Researcher: The face of interest on this target, a response regulator from Deinococcus sonorensis, poses a mixed problem: greasy and aromatic side chains lie among charged and hydrogen-bonding ones. A helical binder has to bury the first group without stranding the second. Here are the two chains.

Target sequence: MLSAPDLLLVEDNNATGTLILSALSYVTPAPRCQIVPSGEAALSVLSAAEGPAQWPRLIVLDLILPGMSGFSLLRHLSDHPQLCRIPVVVLSVSHAEDDILASYKGYASSYLVKPHTFDDWVHMFQALLDFWLRTATLVPRRL

Starting binder: MSEEERERERRAIRELQRLVRRMNRVVAEAENEDDLERLERLYERALRILREDLSPEQYEELKSELKSLYEYLEKMARRRVERAEEEAQ

The predicted pose of the binder on its target:
Amino acid sequence: MLSAPDLLLVEDNNATGTLILSALSYVTPAPRCQIVPSGEAALSVLSAAEGPAQWPRLIVLDLILPGMSGFSLLRHLSDHPQLCRIPVVVLSVSHAEDDILASYKGYASSYLVKPHTFDDWVHMFQALLDFWLRTATLVPRRL
Amino acid sequence: MSEEERERERRAIRELQRLVRRMNRVVAEAENEDDLERLERLYERALRILREDLSPEQYEELKSELKSLYEYLEKMARRRVERAEEEAQ
Repeated sequence: MLSAPDLLLVEDNNATGTLILSALSYVTPAPRCQIVPSGEAALSVLSAAEGPAQWPRLIVLDLILPGMSGFSLLRHLSDHPQLCRIPVVVLSVSHAEDDILASYKGYASSYLVKPHTFDDWVHMFQALLDFWLRTATLVPRRL
Repeated sequence: MSEEERERERRAIRELQRLVRRMNRVVAEAENEDDLERLERLYERALRILREDLSPEQYEELKSELKSLYEYLEKMARRRVERAEEEAQ
């Protein structure tokens, strides 16, 4: 029964989450998006799914999270024998965290600095979703 | 289409995804024109995979989507190179 979201957004900041949802509403076709506020919540949602058919097709991860760091979540997903197949796009505020980020850049499908304008948010998501969602349908989710 | 052909296409799509991951890493670390050239070379490799390893229908659909993604990534890499040049002044 359960329909999987196209996109799982891991973001605890309400203003950023609202901005992202608004930008996603301008993407064609608009993805189904589920928002969770933490790495722990993300893992709970993914663990509750009854198999790959219920997993999101893409995860968007804001690195600035309370509790479990975005890096810990990213490593967990990359090391998981099944979840590692879900593409992860990491969003960061700036390059000020570059030393820490360099050790984890190989785990993400994309690593991008958050855009400054609404139009750039829409363009970023359109390009990312067109590519990653299309290729995900061509490569089955199962192991 | 045979199972062998389907598996070849799946391998090609996975390699395409790997190349796009590499493109994103180049953008994240872009500092100069050499990095922009590296990004373009990865894009050209991805186009060759599309042309040689996929059906004509998949090629046309993915070529357009890959081009749009490359244009966004090149724009971001170029902004990063410009910022790095300004900071060096």

Which residues meet at the start?

Modeller: Two binder helices do the work. On helix 1, I13 packs on the target's T135, L138 and V139, L16 on F131, and V20 on F131 and W132. Q17 hydrogen-bonds to T135, and N24 to S110 and the backbone of S109. On helix 3, L69 packs on A127 and F131, E61 and E65 form salt bridges with R134, and K75 and R79 do so with D120. All of this, outcomes included, is computed from modelled structures; no experiment has tested it.

Researcher: Start with R21->H/L69->R. In the binder, R21 packs on the target's S109 and W132. Should I expect this pair to boost binding?

Modeller: No, expect a decline, and a large one. The model can't settle on a pose, so the new contacts can't be read. L69 sits against A127 and F131, and a likely reason is that arginine brings charge into that greasy contact. R21->H changes too, so the blame isn't isolated. The incumbent stays as it was.

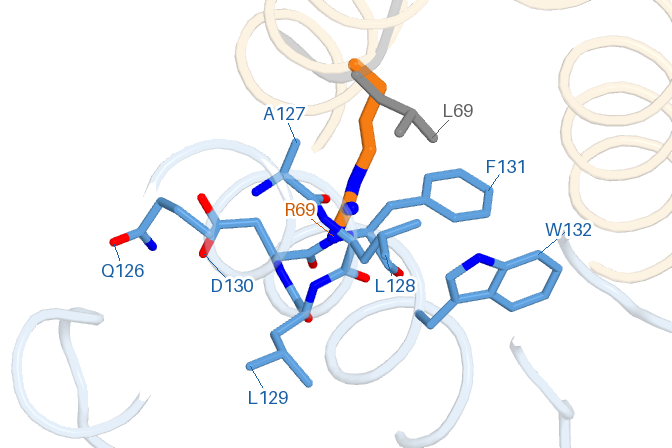
L69->R laid onto the earlier design's pose, with the old side chain in gray, the new one in orange and target residues including A127, F131 and W132 in blue. Here and below, any dashes link polar atoms that lie close in one sampled model; a bond that most other predictions lack is treated as absent in the text.

Researcher: Next, Y72->I/K75->E on helix 3. Y72 packs on the target's L112 and M124, and K75 pairs with D120. Is the double mutation harmful or helpful to the complex with the target?

Modeller: Helpful, by prediction, so both mutations are carried forward. I72 now packs on H123 and M124, while E75 has no steady partner. The contacts don't explain the gain: the K75 salt bridge goes, R79 loses its own with D120, and L69 loses its packing on A127. The one addition elsewhere is M76 packing on L112.

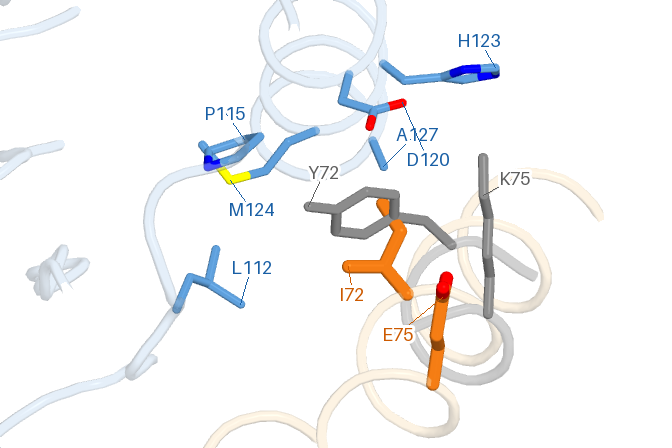
Y72->I and K75->E near target residues L112, D120, H123, M124 and A127.

Researcher: From that incumbent, take L62->K/L69->K. L62 packs on the target's R134, L69 on F131. Does this make the binder stickier to the target?

Modeller: No, much less sticky, the model predicts. No dependable arrangement of the two chains emerges. K62 would put a positive charge beside R134, which is also positive, and K69 would set one against the F131 ring. Either could plausibly hurt, and the pair can't say which does. Neither is kept.

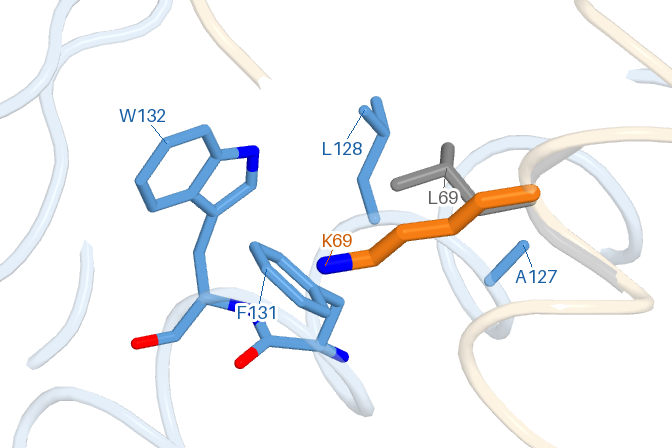
L69->K laid onto the earlier design's pose, near target residues A127, L128, F131 and W132.

Researcher: Now V20->I/N24->S on helix 1. V20 packs on the target's F131 and W132; N24 hydrogen-bonds to S110 and to the backbone of S109. Does the pair improve binding to the target?

Modeller: No, it is predicted to make binding worse, and the incumbent stands. The interface is no longer modelled with confidence, so whether S24 keeps those hydrogen bonds is unknown. Isoleucine is as greasy as valine but larger, so a tight fit at position 20 is one possible reason.

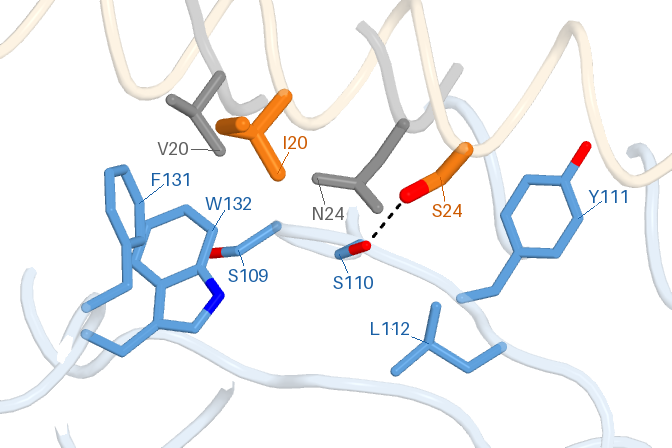
V20->I and N24->S near target residues S109, S110, Y111, F131 and W132.

Researcher: Then R21->E/R80->H. R21 still packs on the target's S109 and W132, and R80 now forms a salt bridge with D98. Should I expect a boost in binding?

Modeller: No, expect a decline. E21 still packs on S109 and W132, so lost packing there isn't the answer. H80 gives up the D98 salt bridge and turns to H95, with a hydrogen bond and some packing. R10 also gains contact with V139. Losing the charge pair with D98 may cost more than these additions return, though the reversed charge at position 21 could matter too. The incumbent is unchanged.

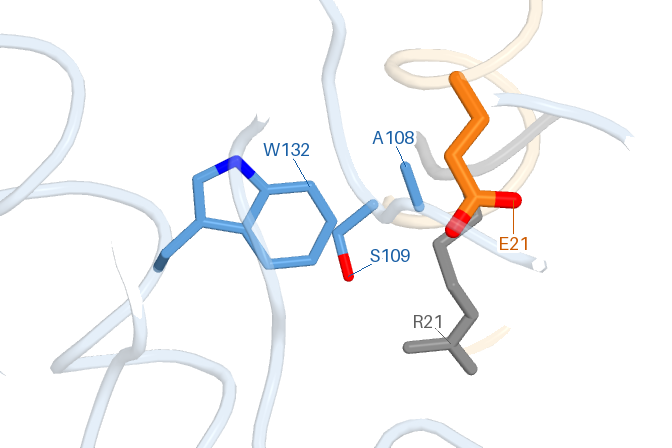
R21->E near target residues A108, S109 and W132.

Researcher: Consider Q17->M/L62->W. Q17 packs on the target's W132 and T135 and hydrogen-bonds to T135; L62 packs on R134. Is this harmful or helpful to the complex?

Modeller: Harmful, and strongly so by prediction. The model loses its grip on how the chains dock. Methionine is about as long as glutamine but can't replace its side-chain hydrogen bond to T135, which is a plausible cost. The much bulkier W62 is an equally open suspect. Both mutations are dropped.

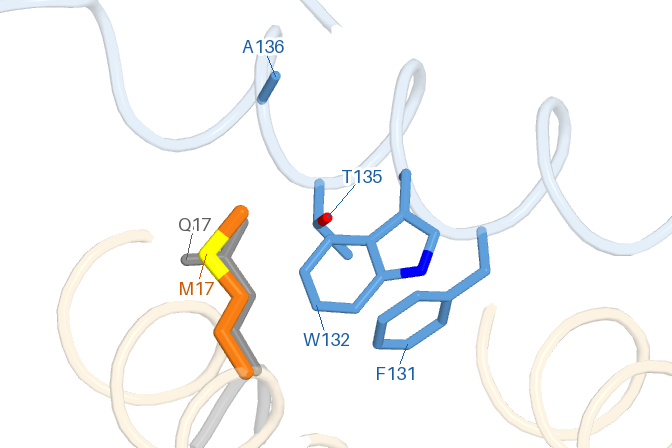
Q17->M laid onto the earlier design's pose, near target residues F131, W132, T135 and A136.

Researcher: What about I13->D/R14->E? I13 packs on the target's T135, L138 and V139. R14 packs on V139, with the target's R142 close by. Does this make the binder stickier?

Modeller: No, far less sticky in the prediction, with no reliable pose. Two things change at once. E14 would remove a like-charge clash with R142, which sounds favorable, but D13 would put a charge among nonpolar L138 and V139. That second change is the likelier harm, though the pair doesn't prove it. The incumbent holds.

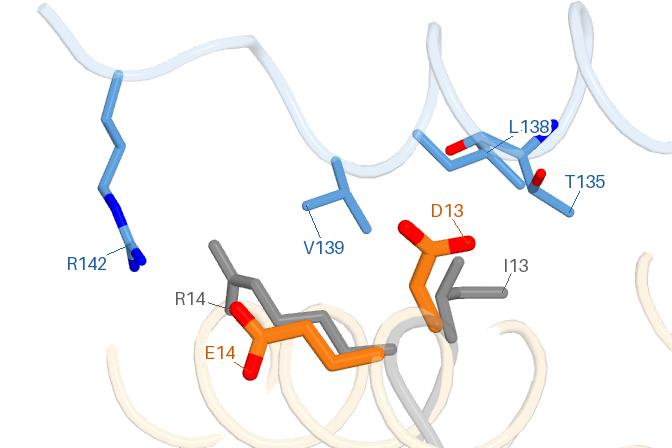
I13->D and R14->E laid onto the earlier design's pose, near target residues T135, L138, V139 and R142.

Researcher: Position 20 again, with V20->L/R83->E. R83, on helix 3, packs on the target's H95 and hydrogen-bonds to its backbone. Does this improve binding to the target?

Modeller: No, it makes predicted binding much worse, and the model gives no trustworthy contacts. Leucine stays greasy but is larger than the valine that meets F131 and W132, while E83 reverses the charge beside H95. Either may be at fault. Nothing is carried forward.

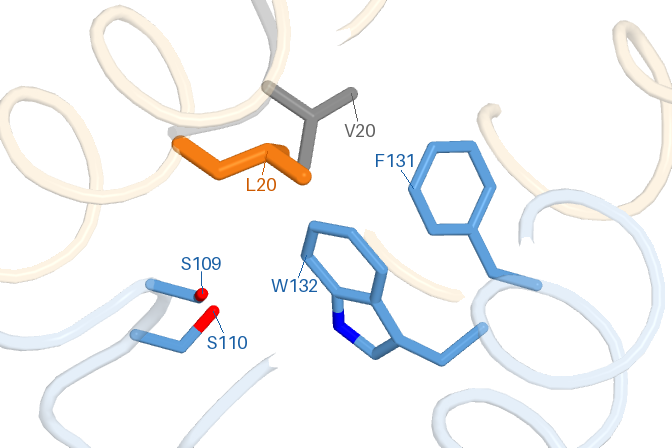
V20->L near target residues S109, S110, F131 and W132.

Researcher: Take I13->S/E29->Y. I13 has the same nonpolar neighbors as before, and E29 packs on the target's K105. Should I expect a boost in binding?

Modeller: No, expect a large decline. Once more the predicted complex has no settled geometry. Serine is small and polar, so it would probably fill the space by L138 and V139 poorly. Y29 also replaces a negative charge near positive K105, so it can't be cleared. The incumbent remains.

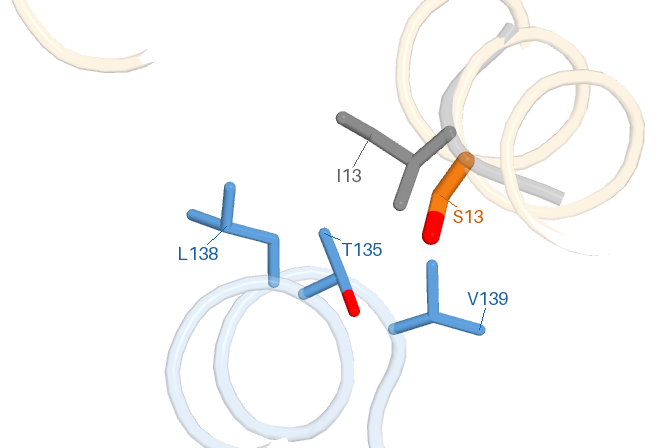
I13->S laid onto the earlier design's pose, near target residues T135, L138 and V139.

Researcher: Next is R25->H/I72->V. R25 only grazes the target's G106, while I72 packs on H123 and M124. Harmful or helpful to the complex?

Modeller: Neither; the prediction is roughly neutral, so the incumbent keeps R25 and I72. H25 makes equally faint contact, now with K105 and A108. V72 keeps M124 but loses H123. Valine is a slightly smaller nonpolar side chain, which may be why so little changes.

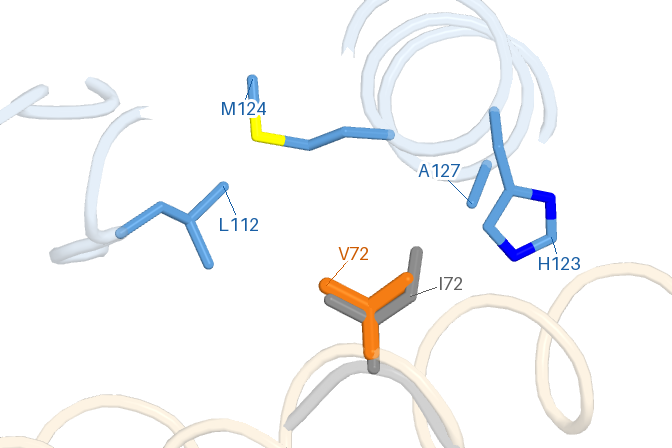
I72->V near target residues L112, H123, M124 and A127.

Researcher: Now V20->A/N24->W, at two positions already tried together. V20 faces the target's F131 and W132, and N24 hydrogen-bonds around S109 and S110. Does this make the binder stickier to the target?

Modeller: No, much less sticky, as modelled, and the docking is left unresolved. Alanine offers less greasy surface to F131 and W132, and tryptophan puts a large ring where a compact polar side chain hydrogen-bonds. Both are plausible costs, and they can't be separated. The incumbent stays.

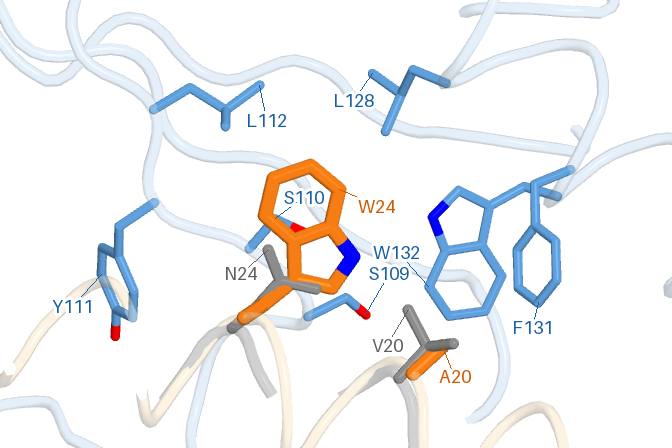
V20->A and N24->W near target residues S109, S110, Y111, F131 and W132.

Researcher: Try L69->W/R80->T on helix 3. L69 packs on the target's F131, and R80 holds its salt bridge with D98. Does the pair improve binding?

Modeller: No, it makes predicted binding much worse, again without a clear pose. W69 is nonpolar enough for F131 but far bulkier than leucine, so crowding is possible. T80 is uncharged and can't form the salt bridge with D98. Both stay out of the incumbent.

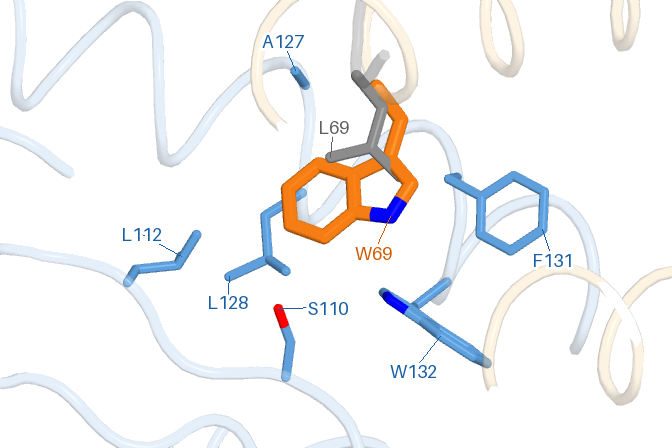
L69->W near target residues A127, L128, F131 and W132.

Researcher: And a smaller aromatic there, in L69->F/R83->Q? R83 still contacts the target's H95, including its backbone. Should I expect a boost?

Modeller: No, expect a large decline. The model can't place the chains with any certainty. Phenylalanine is still bigger than leucine, so size remains a possible objection at position 69. Q83 drops a positive charge, and its share of the loss is unknown. No change is kept.

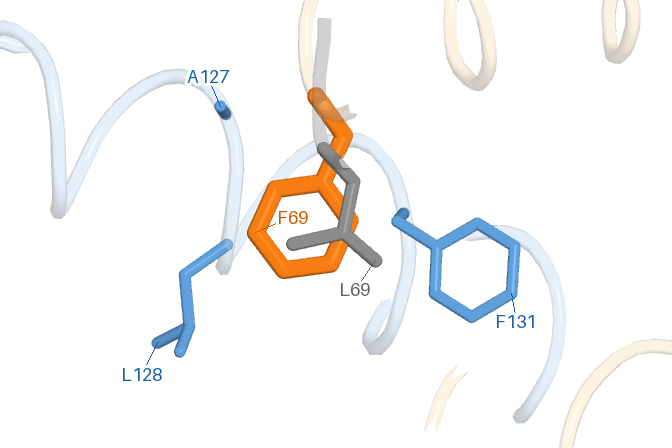
L69->F near target residues A127, L128 and F131.

Researcher: Then Q17->R/E65->V. Q17 hydrogen-bonds to the target's T135. E65 forms a salt bridge with R134 but lies close to D130, another negative charge. Harmful or helpful to the complex?

Modeller: Helpful, by prediction, and both mutations join the incumbent. R17 keeps the hydrogen bond to T135, adds one to the backbone of W132, and packs on F131 as well as W132 and T135. V65 gives up the R134 salt bridge, but packs on F131 and D130 without the charge repulsion. Both changes look reasonable; the round doesn't divide the credit.

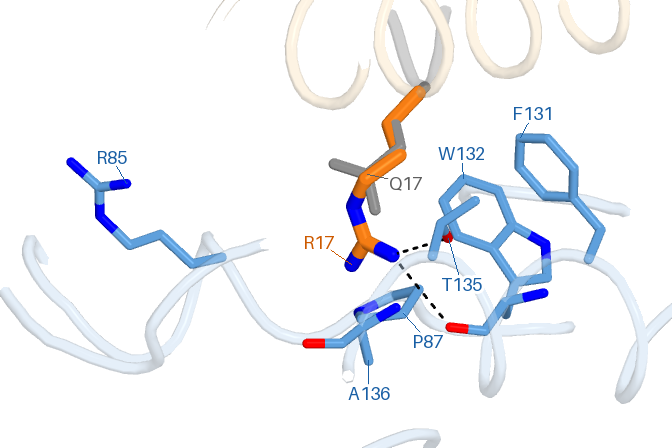
Q17->R near target residues F131, W132, T135 and A136.

Researcher: With those in place, consider L16->I/R25->Q. L16 packs on the target's F131, and R25 now packs on Y104. Does this make the binder stickier?

Modeller: No, about equally sticky, the model predicts, so L16 and R25 stay. I16 still packs on F131, as expected from a side chain of the same size and greasiness. Q25 leaves Y104 and just grazes G106, apparently at little cost.

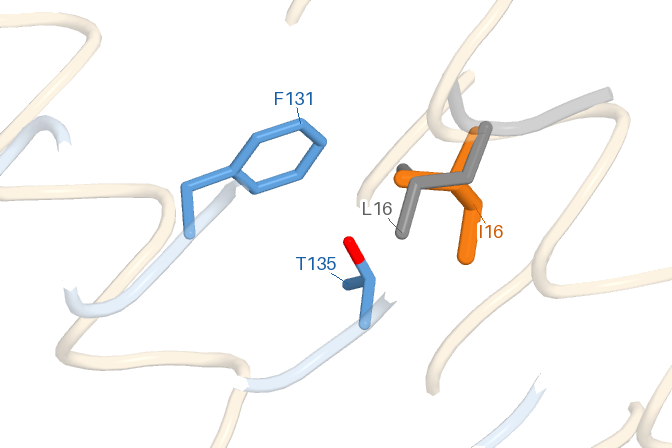
L16->I near target residues F131 and T135.

Researcher: Look at R21->K/A28->W. R21 packs on the target's S109 and W132 and hydrogen-bonds to S109, while A28 packs on Y104 and Y111. Does it improve binding to the target?

Modeller: No, it's roughly neutral in the prediction, and the incumbent is unchanged. K21 keeps the positive charge and the packing but loses the hydrogen bond. W28 keeps Y111, trades Y104 for D98 and L101, and E29 gains a salt bridge with K105. Against that, N24 swaps its hydrogen bonds at S109 and S110 for one to the backbone of Y111. Gains and losses may simply offset.

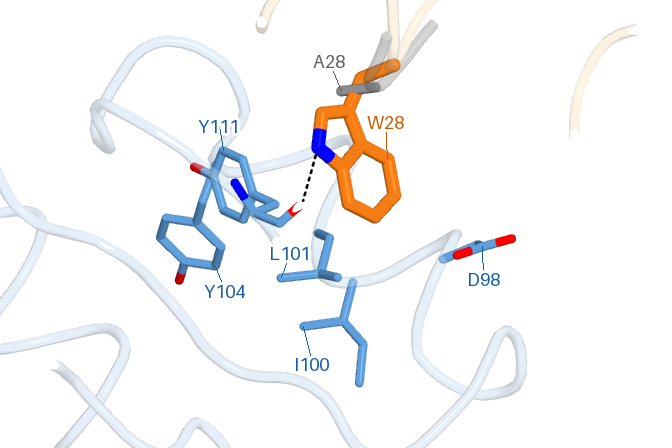
A28->W near target residues D98, I100, L101, Y104 and Y111.

Researcher: Next, R21->F/R83->K. R21 has the contacts just described, and R83 no longer has a steady partner on the target. Should I expect a boost in binding?

Modeller: No, expect a large decline, with no pose to rely on. R83 has little contact to lose, and lysine keeps its charge, so R21->F is the likelier cause, though not a proven one. Phenylalanine can't make the side-chain hydrogen bond to S109. R21 and R83 stay.

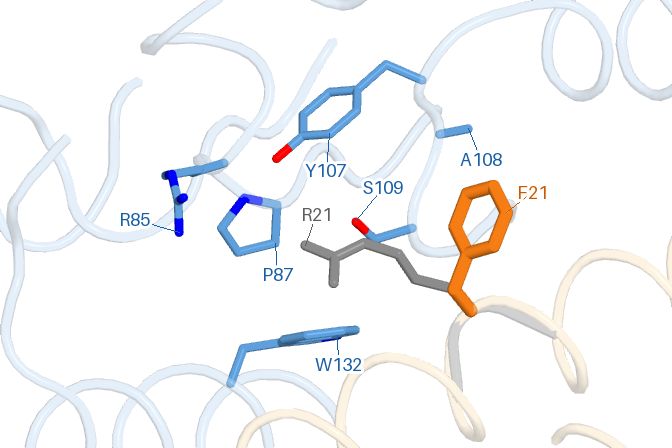
R21->F laid onto the earlier design's pose, near target residues Y107, A108, S109 and W132.

Researcher: Now N24->S/A28->I. N24 hydrogen-bonds to the target's S110 and the backbone of S109, and A28 packs on Y104 and Y111. Harmful or helpful to the complex?

Modeller: Helpful, by prediction, and both are carried forward. S24 keeps both hydrogen bonds with a smaller side chain. I28 offers more greasy surface than alanine, packing on Y111 and A102, which may help. M76 also gains V113, while E61 loses its salt bridge with R134. S24 came with a loss alongside V20->I, so its own effect stays unclear.

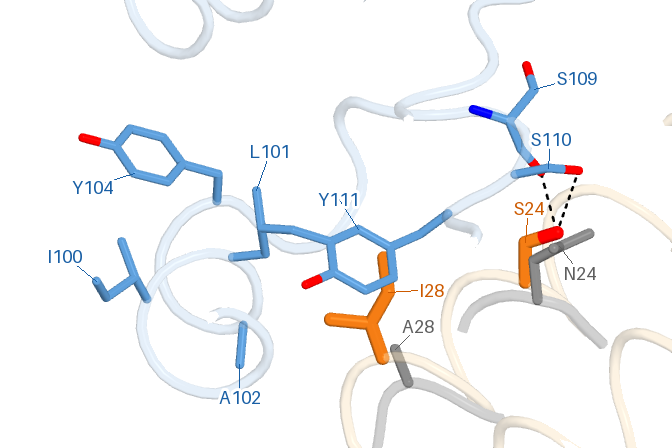
N24->S and A28->I near target residues I100, A102, Y104, S109, S110 and Y111.

Researcher: From there, E29->L/I72->Y. E29 only grazes the target's K105, and I72 packs on H123 and M124. Does this make the binder stickier to the target?

Modeller: Yes, stickier, the model predicts, and both enter the incumbent. L29 packs on I100 and E97, replacing a weak contact with a greasy one. Y72 keeps H123 and M124 and adds A127. R21 swaps its hydrogen bond to S109 for ones to the backbones of Y104 and A108, while M76 loses L112 and V113. The added nonpolar contact is a fair explanation, but the two mutations aren't separated.

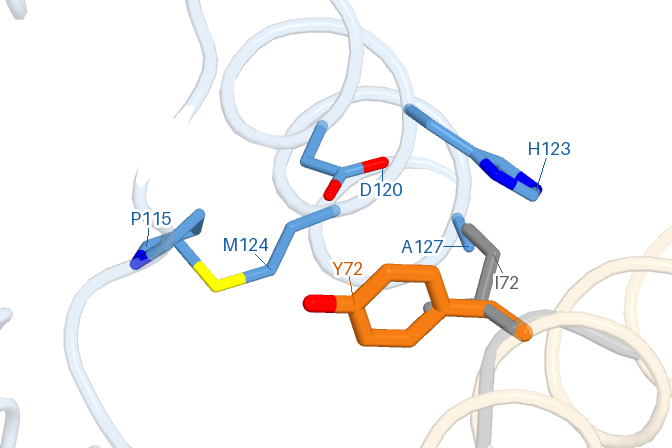
I72->Y, with the old binder laid onto the new pose, near target residues D120, H123, M124 and A127.

Researcher: So which design finishes best, and how does it differ from the start?

Modeller: This last incumbent does. It is predicted to bind far better than the starting design, with a confidently modelled interface. It carries Q17->R, N24->S, A28->I, E29->L, E65->V and K75->E, and position 72 is back to its original tyrosine.

Final binder: MSEEERERERRAIRELRRLVRRMSRVVILAENEDDLERLERLYERALRILREDLSPEQYEELKSVLKSLYEYLEEMARRRVERAEEEAQ

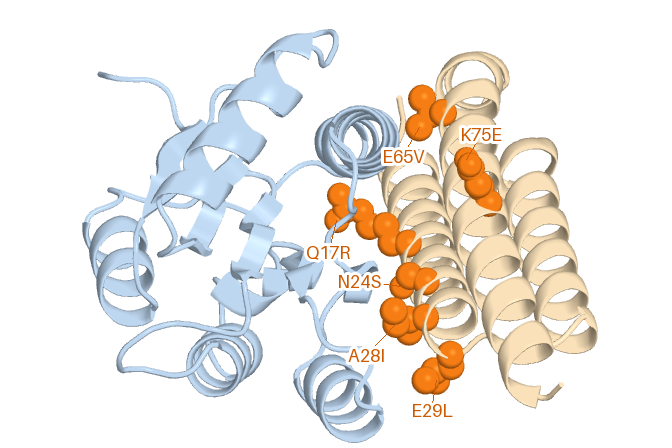
The whole final complex, with the target in pale blue, the binder in pale orange and the side chains that differ from the start as orange spheres.

Researcher: What, then, does this target want from a binder?

Modeller: The predictions favor a greasy core with polar contacts around it. On helix 1, I13 covers L138 and V139, and both polar replacements came with large losses. L16 meets F131, where isoleucine seems to serve as well. V20 also meets F131; isoleucine, leucine and alanine all appeared in losing pairs, so valine is the safe choice.

On helix 3, L69 packs on A127 and F131. Charged and aromatic replacements alike came with large declines, which favors a nonpolar side chain of leucine's size. L62 is best left alone, since lysine and tryptophan both appeared in failures. V65 suits the space by F131 and D130 better than a negative charge seems to, though it arrived with R17.

Researcher: And the polar positions?

Modeller: Position 17 favors a long side chain that can hydrogen-bond to T135 and the backbone of W132: arginine came with a gain, methionine with a loss. Position 21 favors a positive charge. Lysine was tolerated, while histidine, glutamate and phenylalanine all sat in losing pairs. Position 24 favors something small and polar near S110, with serine's record mixed and tryptophan's poor.

Toward I100 and Y111, greasy side chains at 28 and 29 look favorable, though Y29 appeared in a failure beside I13->S. Position 72 is forgiving: tyrosine, isoleucine and valine all work in the models, and changes in both directions accompanied gains. The benefit of E75 has no visible contact behind it. R80 and R83 are less certain, but their replacements never came with a gain, so keeping them is the cautious course.

Above all, avoid placing charge against F131, L138 or V139, or bulk where V20 and L69 fit. Most of these lessons come from paired mutations, so single changes would be the way to test them.